Side-chain swaps in a nanobody against a response regulator

The target was a response regulator from Methanocalculus sp., or possibly one domain of it.

Target sequence: MTANRIWIVEDEAIIALDLKKRLETRGFVISGISDTGVDAIDKIRKHQPNLILMDITLKGDMDGINAGEIIRSEMMIPIIYLTAYSDEQTLERAMITQPYGYISKPFLEEELFSTITTAIREHSMREMGLTGI

Starting nanobody, numbered sequentially along the chain: EVQLVESGGGVVQPGGSLRLSCVASRISGRLLQVAWYRQTPGNQRDWLATIFFGGFANYADSVKGRFTVSRDNAKNTVYLQMNSLRPEDTALYYCRDHFLGYWGQGTLVTVSS

Predicted starting complex, target first:
């Protein structure tokens, strides 16, 4: 497996660093961390990670779903949203960005790692034109 | 606000099978990403399996090959098929939709001779 570069978009630094440490322990590479949607879009364009962990709630004018919309319109990079429970309208907004999954906080490690690995594998198969494999 | 309701638990002999069901009481009419967990007294909940809206699934190593998760979107229901059950599978089993986040009361599975 060569696709293991993760970008973290999270405005709470303690959560972002905890995610980075846990993921690096399991062999993922954290390509970068952004604390705003604007920074995330700019940096992700340049670095082209294999997967984005995107907090729905971000500081500033742009939330994670807005950032996700822009990223998905420009780039074929899978997004997994990090959520702390949200309402039906937020769910519908997130679904439009066609995310590969959702992870609620606080995280269960085995579930987080398996969700990331599955999303990268599923995305890679779709990019090769293999349906549902 | 919205709860998932688990059912299908019971008592079964080692080597037996059970099928659990997970139904949403009130959400926008569909389950999106549902995971199954179990908990024994004095321990934290263990993740078992997740099924995504598109129908693909992943599994914890401890249950891979014995448990299968599936969904019926027309019934807004997710299932956990548990085969080759062992005494260590005795636990309270929960389902959860990751977006909504609420925990139900669970359904008890007891594996004993």
């Amino acid at each position: 497996m060569t696709a293991n570069r993760i970008w973290i978009v999270e405005d709470e630094a303690i959560i972002a660093l905890d995610l980075k440490k846990r993921l690096e322990t399991r062999g993922f590479v954290i390509s970068g961390i952004s604390d705003t949607g604007v920074d995330a879009i700019d940096k992700i364009r340049k670095h082209q990670p294999n997967l984005i962990l995107m907090d729905i709630t971000l500081k500033g004018d742009m939330d994670g779903i807005n950032a996700g919309e822009i990223i998905r319109s420009e780039m074929m990079i899978p997004i997994i949203y990090l959520t702390a429970y949200s309402d039906e309208q937020t769910l519908e907004r997130a679904m439009i960005t066609q995310p590969y999954g959702y992870i609620s906080k606080p995280f269960l490690e085995e579930e987080l790692f398996s969700t990331i690995t599955t999303a990268i594998r599923e995305h890679s198969m779709r990019e090769m034109g293999l349906t549902g494999i | 606000e919205v709860q998932l309701v688990e059912s299908g638990g019971g008592v079964v002999q080692p080597g037996g099978s059970l099928r659990l069901s997970c139904v949403a009481s009130r959400i926008s009419g569909r389950l999106l990403q549902v995971a199954w967990y179990r908990q024994t007294p004095g321990n934290q909940r263990d993740w078992l399996a997740t099924i995504f809206f598109g129908g693909f699934a992943n599994y914890a190593d401890s249950v891979k090959g014995r448990f299968t998760v599936s969904r019926d979107n027309a019934k807004n229901t997710v299932y956990l098929q548990m085969n080759s059950l062992r005494p260590e599978d005795t636990a309270l089993y929960y389902c959860r939709d990751h977006f909504l986040g609420y925990w139900g009361q669970g359904t008890l599975v007891t594996v004993s001779s």

All structures and changes in binding described here were predicted by computation, not measured.

The first trial combined L31M in the nanobody's CDR1 loop with N58G in CDR2. Leu31 had no lasting contact with the target, while Asn58 hydrogen-bonded to the target's Ser114 and Thr118. The pair gave a predicted gain and became the reference, the design on which later swaps were built and judged. Met31 made no lasting contact either, and Gly58 only grazed those two helix residues. The asparagine's hydrogen bonds were apparently dispensable, but the contacts did not explain the gain.

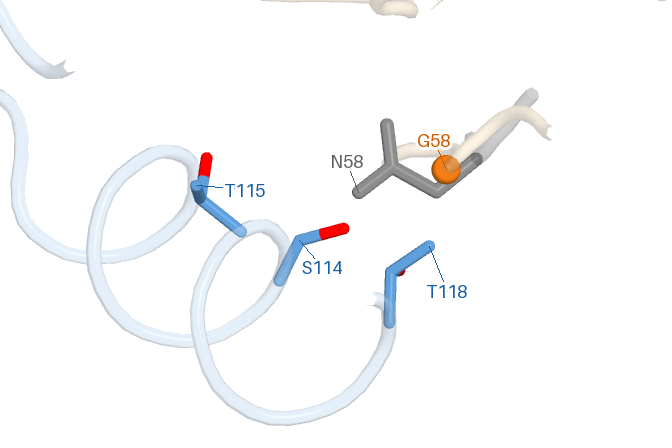
N58G beside target Ser114, Thr115 and Thr118, with the old side chain gray, the new one orange and target residues blue. Only one of the repeated predictions is pictured each time, with dashes for its possible hydrogen bonds; the text counts only contacts that most of the models share.

The second trial made Q33T in CDR1 and F99Y in CDR3. Gln33 lay against target Gly101 and Tyr102 and hydrogen-bonded to the latter's backbone. Phe99 nestled among target Ile56, Ser86, Thr90, Leu91, Ala94 and Tyr102. The predicted loss was large. No reliable binding arrangement emerged, so any reason is a guess: threonine may have been too short to reach the backbone, or tyrosine's hydroxyl unwelcome in a largely nonpolar pocket.

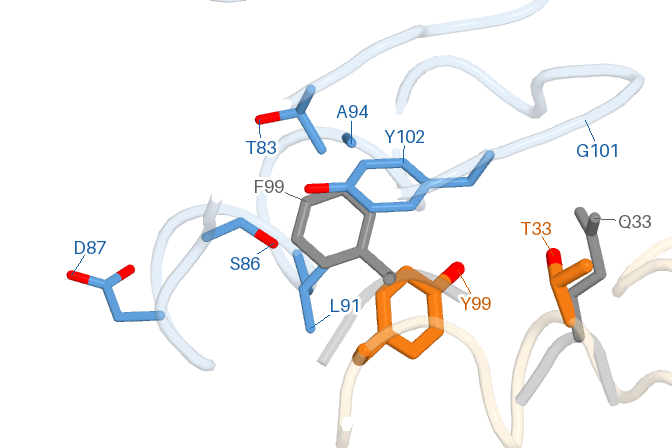
Q33T and F99Y, with target residues including Ser86, Leu91 and Tyr102.

Next, F99V and G101V replaced that same phenylalanine and the nanobody's Gly101, which brushed target Tyr85. This was predicted to be damaging. Val101 settled against Tyr85, but Val99 reached only Leu91 in the pocket. The added contact probably could not make up for the missing ring.

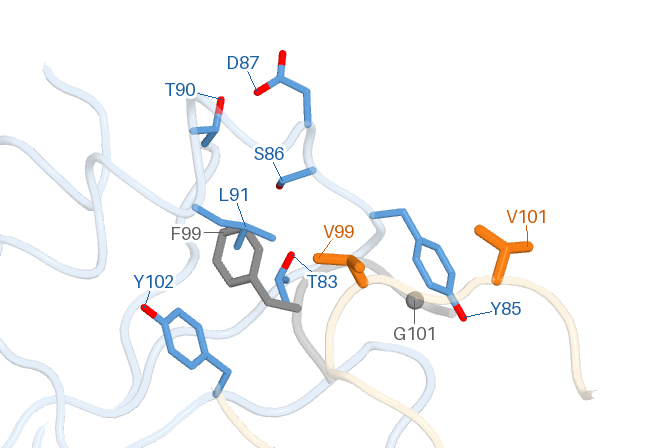
F99V and G101V near target Tyr85, Leu91 and Tyr102.

L100P changed a CDR3 leucine that rested on target Asp87, Glu88 and Leu91. A predicted loss followed. Proline lay against target Tyr85 and Ser86 instead, and neighboring Phe99 lost its contact with target Ile56 and its backbone hydrogen bond to Ser86. Proline's constrained backbone may have distorted the loop.

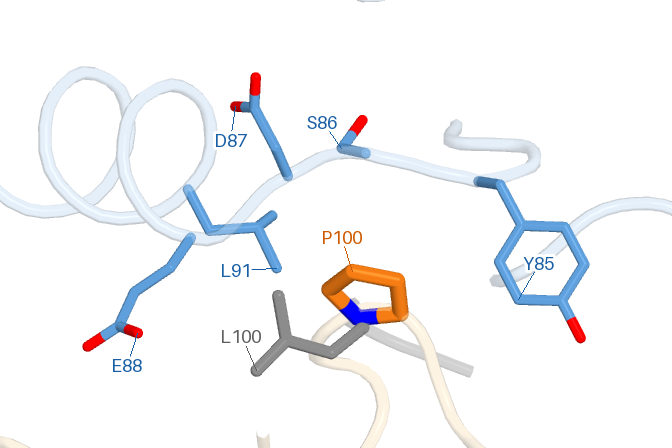
L100P alongside target Tyr85, Ser86, Asp87, Glu88 and Leu91.

The fifth trial paired L100V, at the same leucine, with F56H in CDR2, where Phe56 touched target Tyr100, Thr118 and Glu122. Together they were predicted to be damaging. His56 kept the latter two partners but lost Tyr100, and Val100 only skimmed target Tyr85 and Ser86. Both sites gave up packing, so either could have been responsible.

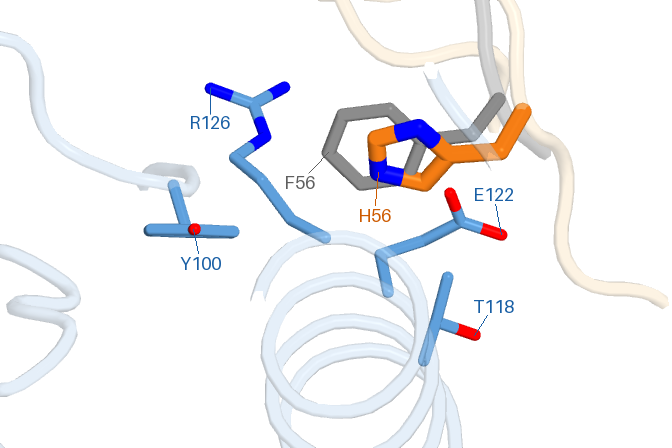
F56H with target Tyr100, Thr118, Glu122 and Arg126.

R26N and L100G altered a CDR1 arginine with no lasting target contact and, again, the leucine lying on target Asp87, Glu88 and Leu91. The result was a predicted loss. Neither new residue held on to the target, and the nanobody's Phe99 and Asp61 lost touch with target Ile56 and Glu110, respectively. Removing the leucine seemed the likelier cause, in line with the other swaps there.

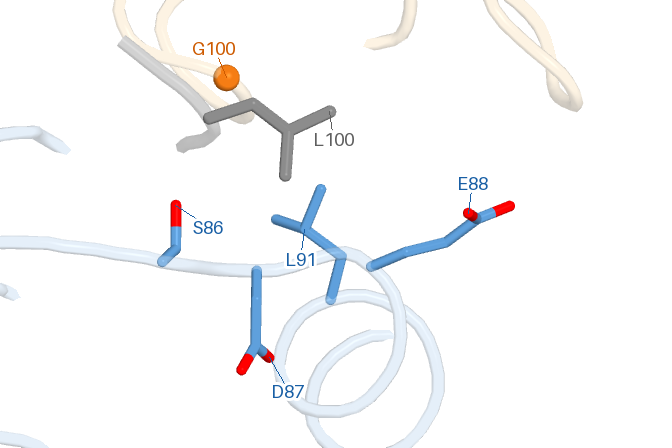
L100G near target Ser86, Asp87, Glu88 and Leu91.

F99I and G101D revisited the ring in the pocket and the glycine beside target Tyr85. The combination was predicted to be damaging. The nanobody shifted on the target, and neither replacement found a stable partner. Being hydrophobic may not have been enough at position 99, although the aspartate's charge could also have contributed.

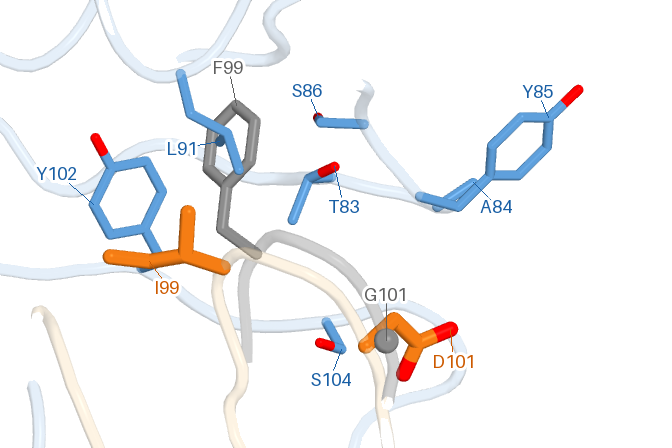
F99I and G101D with target residues including Tyr85, Leu91 and Tyr102.

On its own, F56K put a flexible, charged chain in place of the ring touching target Tyr100, Thr118 and Glu122. It brought a large predicted loss. Lys56 touched only Glu122, without forming a salt bridge, and the nanobody's Phe52 came away from target Gly101. Despite the glutamate, this patch seemed to prefer a broad nonpolar face to a positive charge.

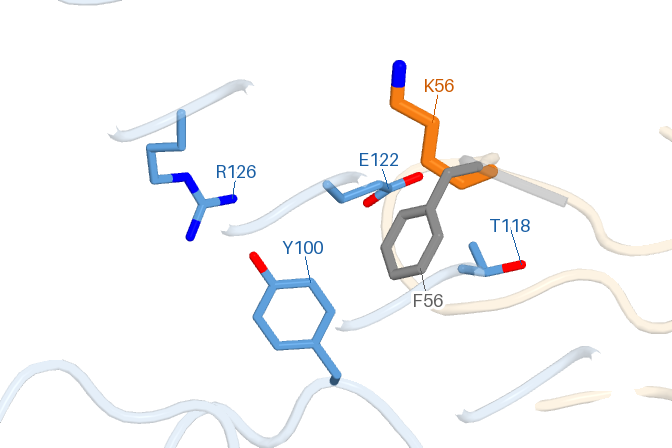
F56K beside target Tyr100, Thr118, Glu122 and Arg126.

The ninth trial made Y59F in CDR2 and R96S in CDR3. Tyr59 grazed target Ser114, while Arg96 leaned on target Tyr85 and hydrogen-bonded to it and to Ser104. The swaps were predicted to be tolerated, with no clear change, and the reference stayed. Phe59 still grazed Ser114, and Ser96 made no lasting contact. The arginine's bonds probably added little, perhaps because water could replace them.

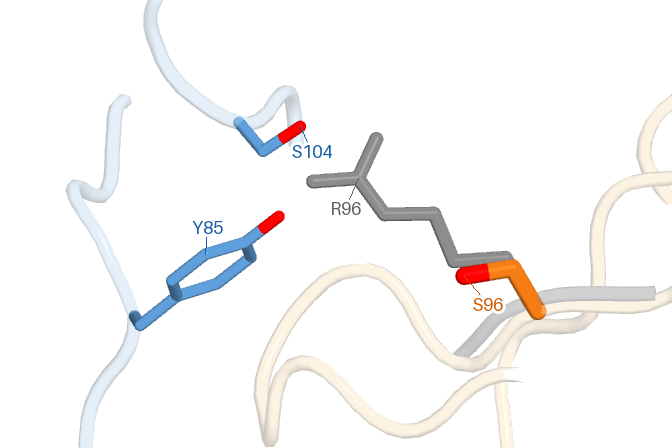
R96S with target Tyr85 and Ser104.

F52R and F99V removed two rings: Phe52 in CDR2, which lay on target Gly101, Thr115 and Thr118, and Phe99 in its pocket. This produced a predicted loss. The nanobody shifted, and Arg52 formed a salt bridge with target Glu122 and a hydrogen bond to the Tyr100 backbone, but also approached the like-charged Arg126. Val99 reached only target Leu91 and Tyr102. Lost packing and charge repulsion may have outweighed the new bonds.

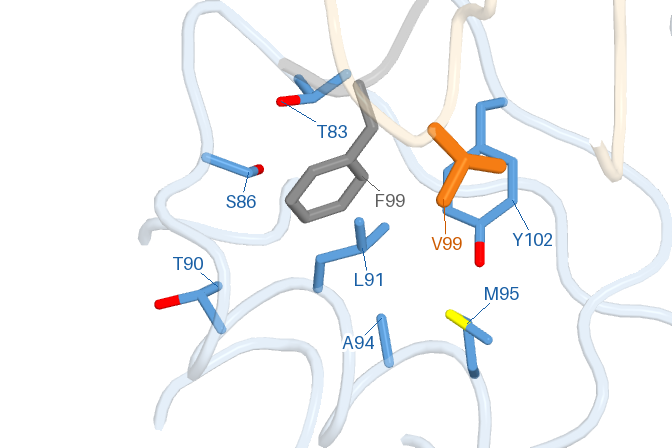
F99V among target residues including Thr90, Leu91, Ala94 and Tyr102.

G58S added a small side chain where glycine skimmed target Ser114 and Thr118. The predicted effect was neutral, and the swap was not kept. Serine sat more snugly against both residues, which suggested that closer contact here was worth little.

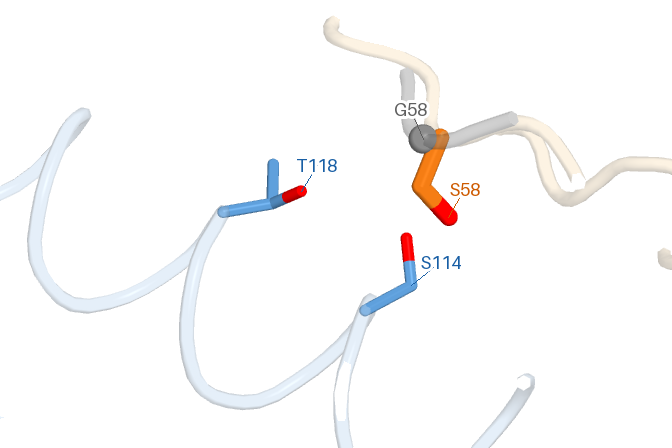
G58S next to target Ser114 and Thr118.

The twelfth trial joined G29I in CDR1 to F53M in CDR2. Gly29 had no stable partner, and Phe53 touched target Met95 and Tyr102. The pair was predicted to be advantageous and became the reference. Ile29 made no lasting contact, while Met53 kept only Tyr102. A flexible methionine may have fitted more easily, but the contacts did not show why the pair helped or which swap mattered.

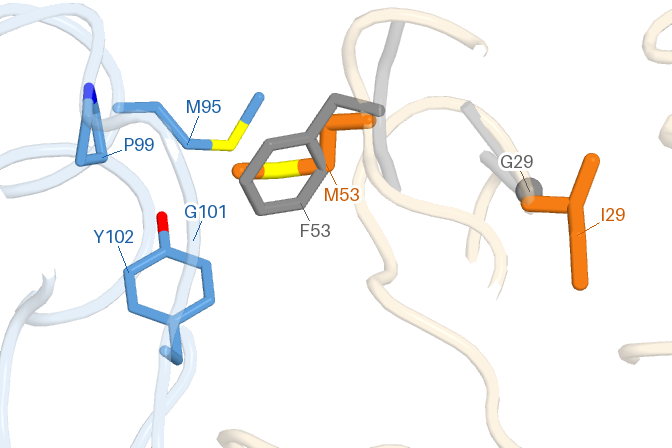
G29I and F53M, with target Met95, Pro99, Gly101 and Tyr102.

Q33Y and H98Y replaced the glutamine bonded to the backbone of target Tyr102 and a CDR3 histidine hydrogen-bonded to target Ser104 and Glu111. They were predicted to be severely damaging. The nanobody could not be placed on the target with confidence. Two bulky rings may have crowded the target's strand, or the glutamine's hydrogen bond may have been missed.

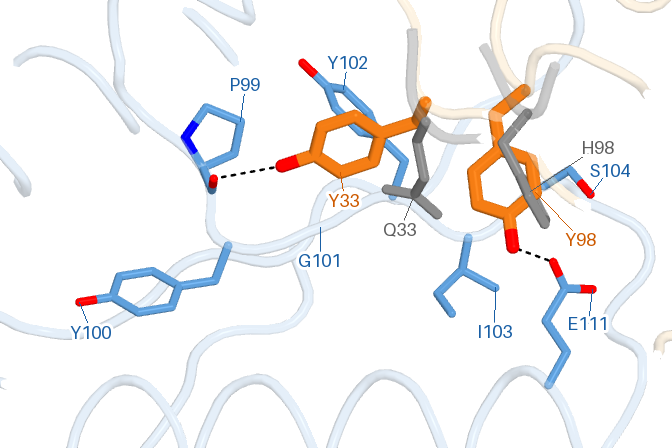
Q33Y and H98Y near target Gly101, Tyr102, Ser104 and Glu111.

H98I changed that histidine alone, at the site of its bonds to target Ser104 and Glu111. A predicted gain made this the new reference. Ile98 lay against Tyr102 and Ile103 on the target's strand. Nonpolar packing probably paid better here than hydrogen bonds, which form only after polar groups shed their water.

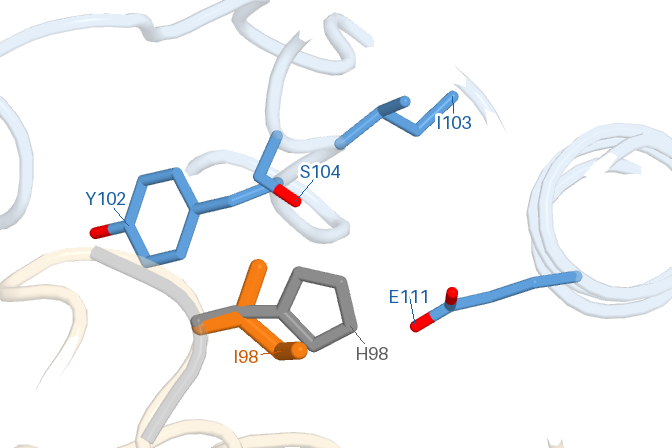
H98I with target Tyr102, Ile103, Ser104 and Glu111.

T50E and I98L then changed a CDR2 threonine that brushed target Glu111 and the isoleucine lying on target Tyr102 and Ile103. A large predicted loss resulted. Glu50 hydrogen-bonded to target Thr115 but brought its negative charge close to Glu111, and Leu98 touched Glu111 instead of the strand. Repulsion, the different branching of leucine, or both could have been at fault.

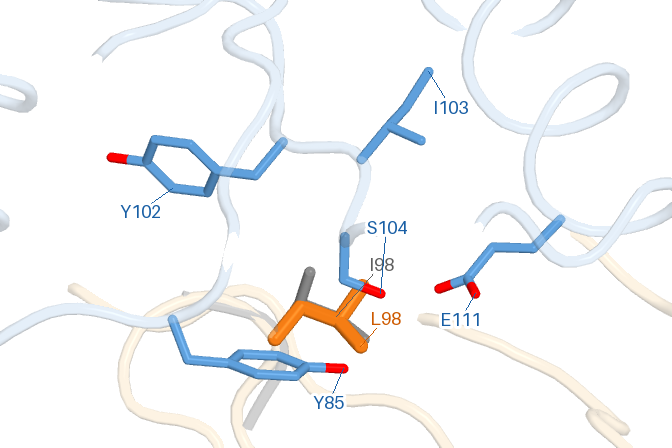
I98L beside target Tyr85, Tyr102, Ile103, Ser104 and Glu111.

F99G removed the side chain seated among target Ile56, Leu91, Tyr102 and their neighbors. It was predicted to be damaging. Gly99 made only a backbone hydrogen bond to target Ser86, though the nanobody's Met31 picked up contacts with target Leu91 and Glu92. As a lone swap, this was the most direct evidence that filling the pocket mattered.

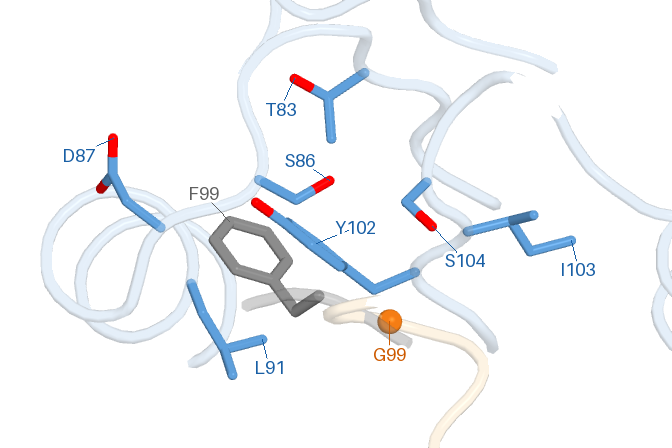
F99G with target residues including Ser86, Leu91 and Tyr102.

The best design overall came from the fourteenth trial and carried G29I, L31M, F53M, N58G and H98I. It showed a large predicted gain over the starting nanobody, with a confidently modelled interface.

Final sequence: EVQLVESGGGVVQPGGSLRLSCVASRISIRMLQVAWYRQTPGNQRDWLATIFMGGFAGYADSVKGRFTVSRDNAKNTVYLQMNSLRPEDTALYYCRDIFLGYWGQGTLVTVSS

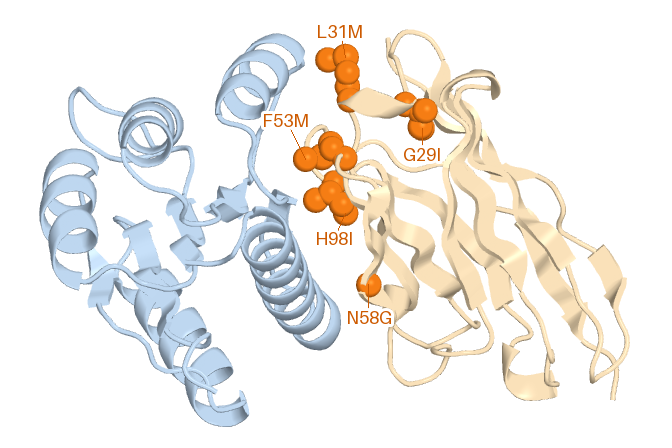
The final complex, with the target pale blue, the nanobody pale orange and side chains that differ from the start as orange spheres.

For this target, the predictions favored a hydrophobic stretch of CDR3 with particular shapes: isoleucine at 98 against the target's strand, phenylalanine at 99 in the pocket, and leucine at 100 reaching target Leu91. They also favored phenylalanine at nanobody position 56, and probably Phe52 and the backbone-binding Gln33, although those two were never changed alone. Glycine or serine sufficed at 58, methionine was at home at 53, and Arg96 appeared optional. The framework's Tyr37 and Trp47 sat against target Glu111 and its neighbors in the final model but went untested.

The predictions argued against shrinking the nanobody's Phe99, putting proline at 100 or placing lysine at 56. Less directly, because the swaps came in pairs, they also disfavored shorter side chains at 100, replacements for Gln33, and a negative charge at 50 beside the target's Glu111.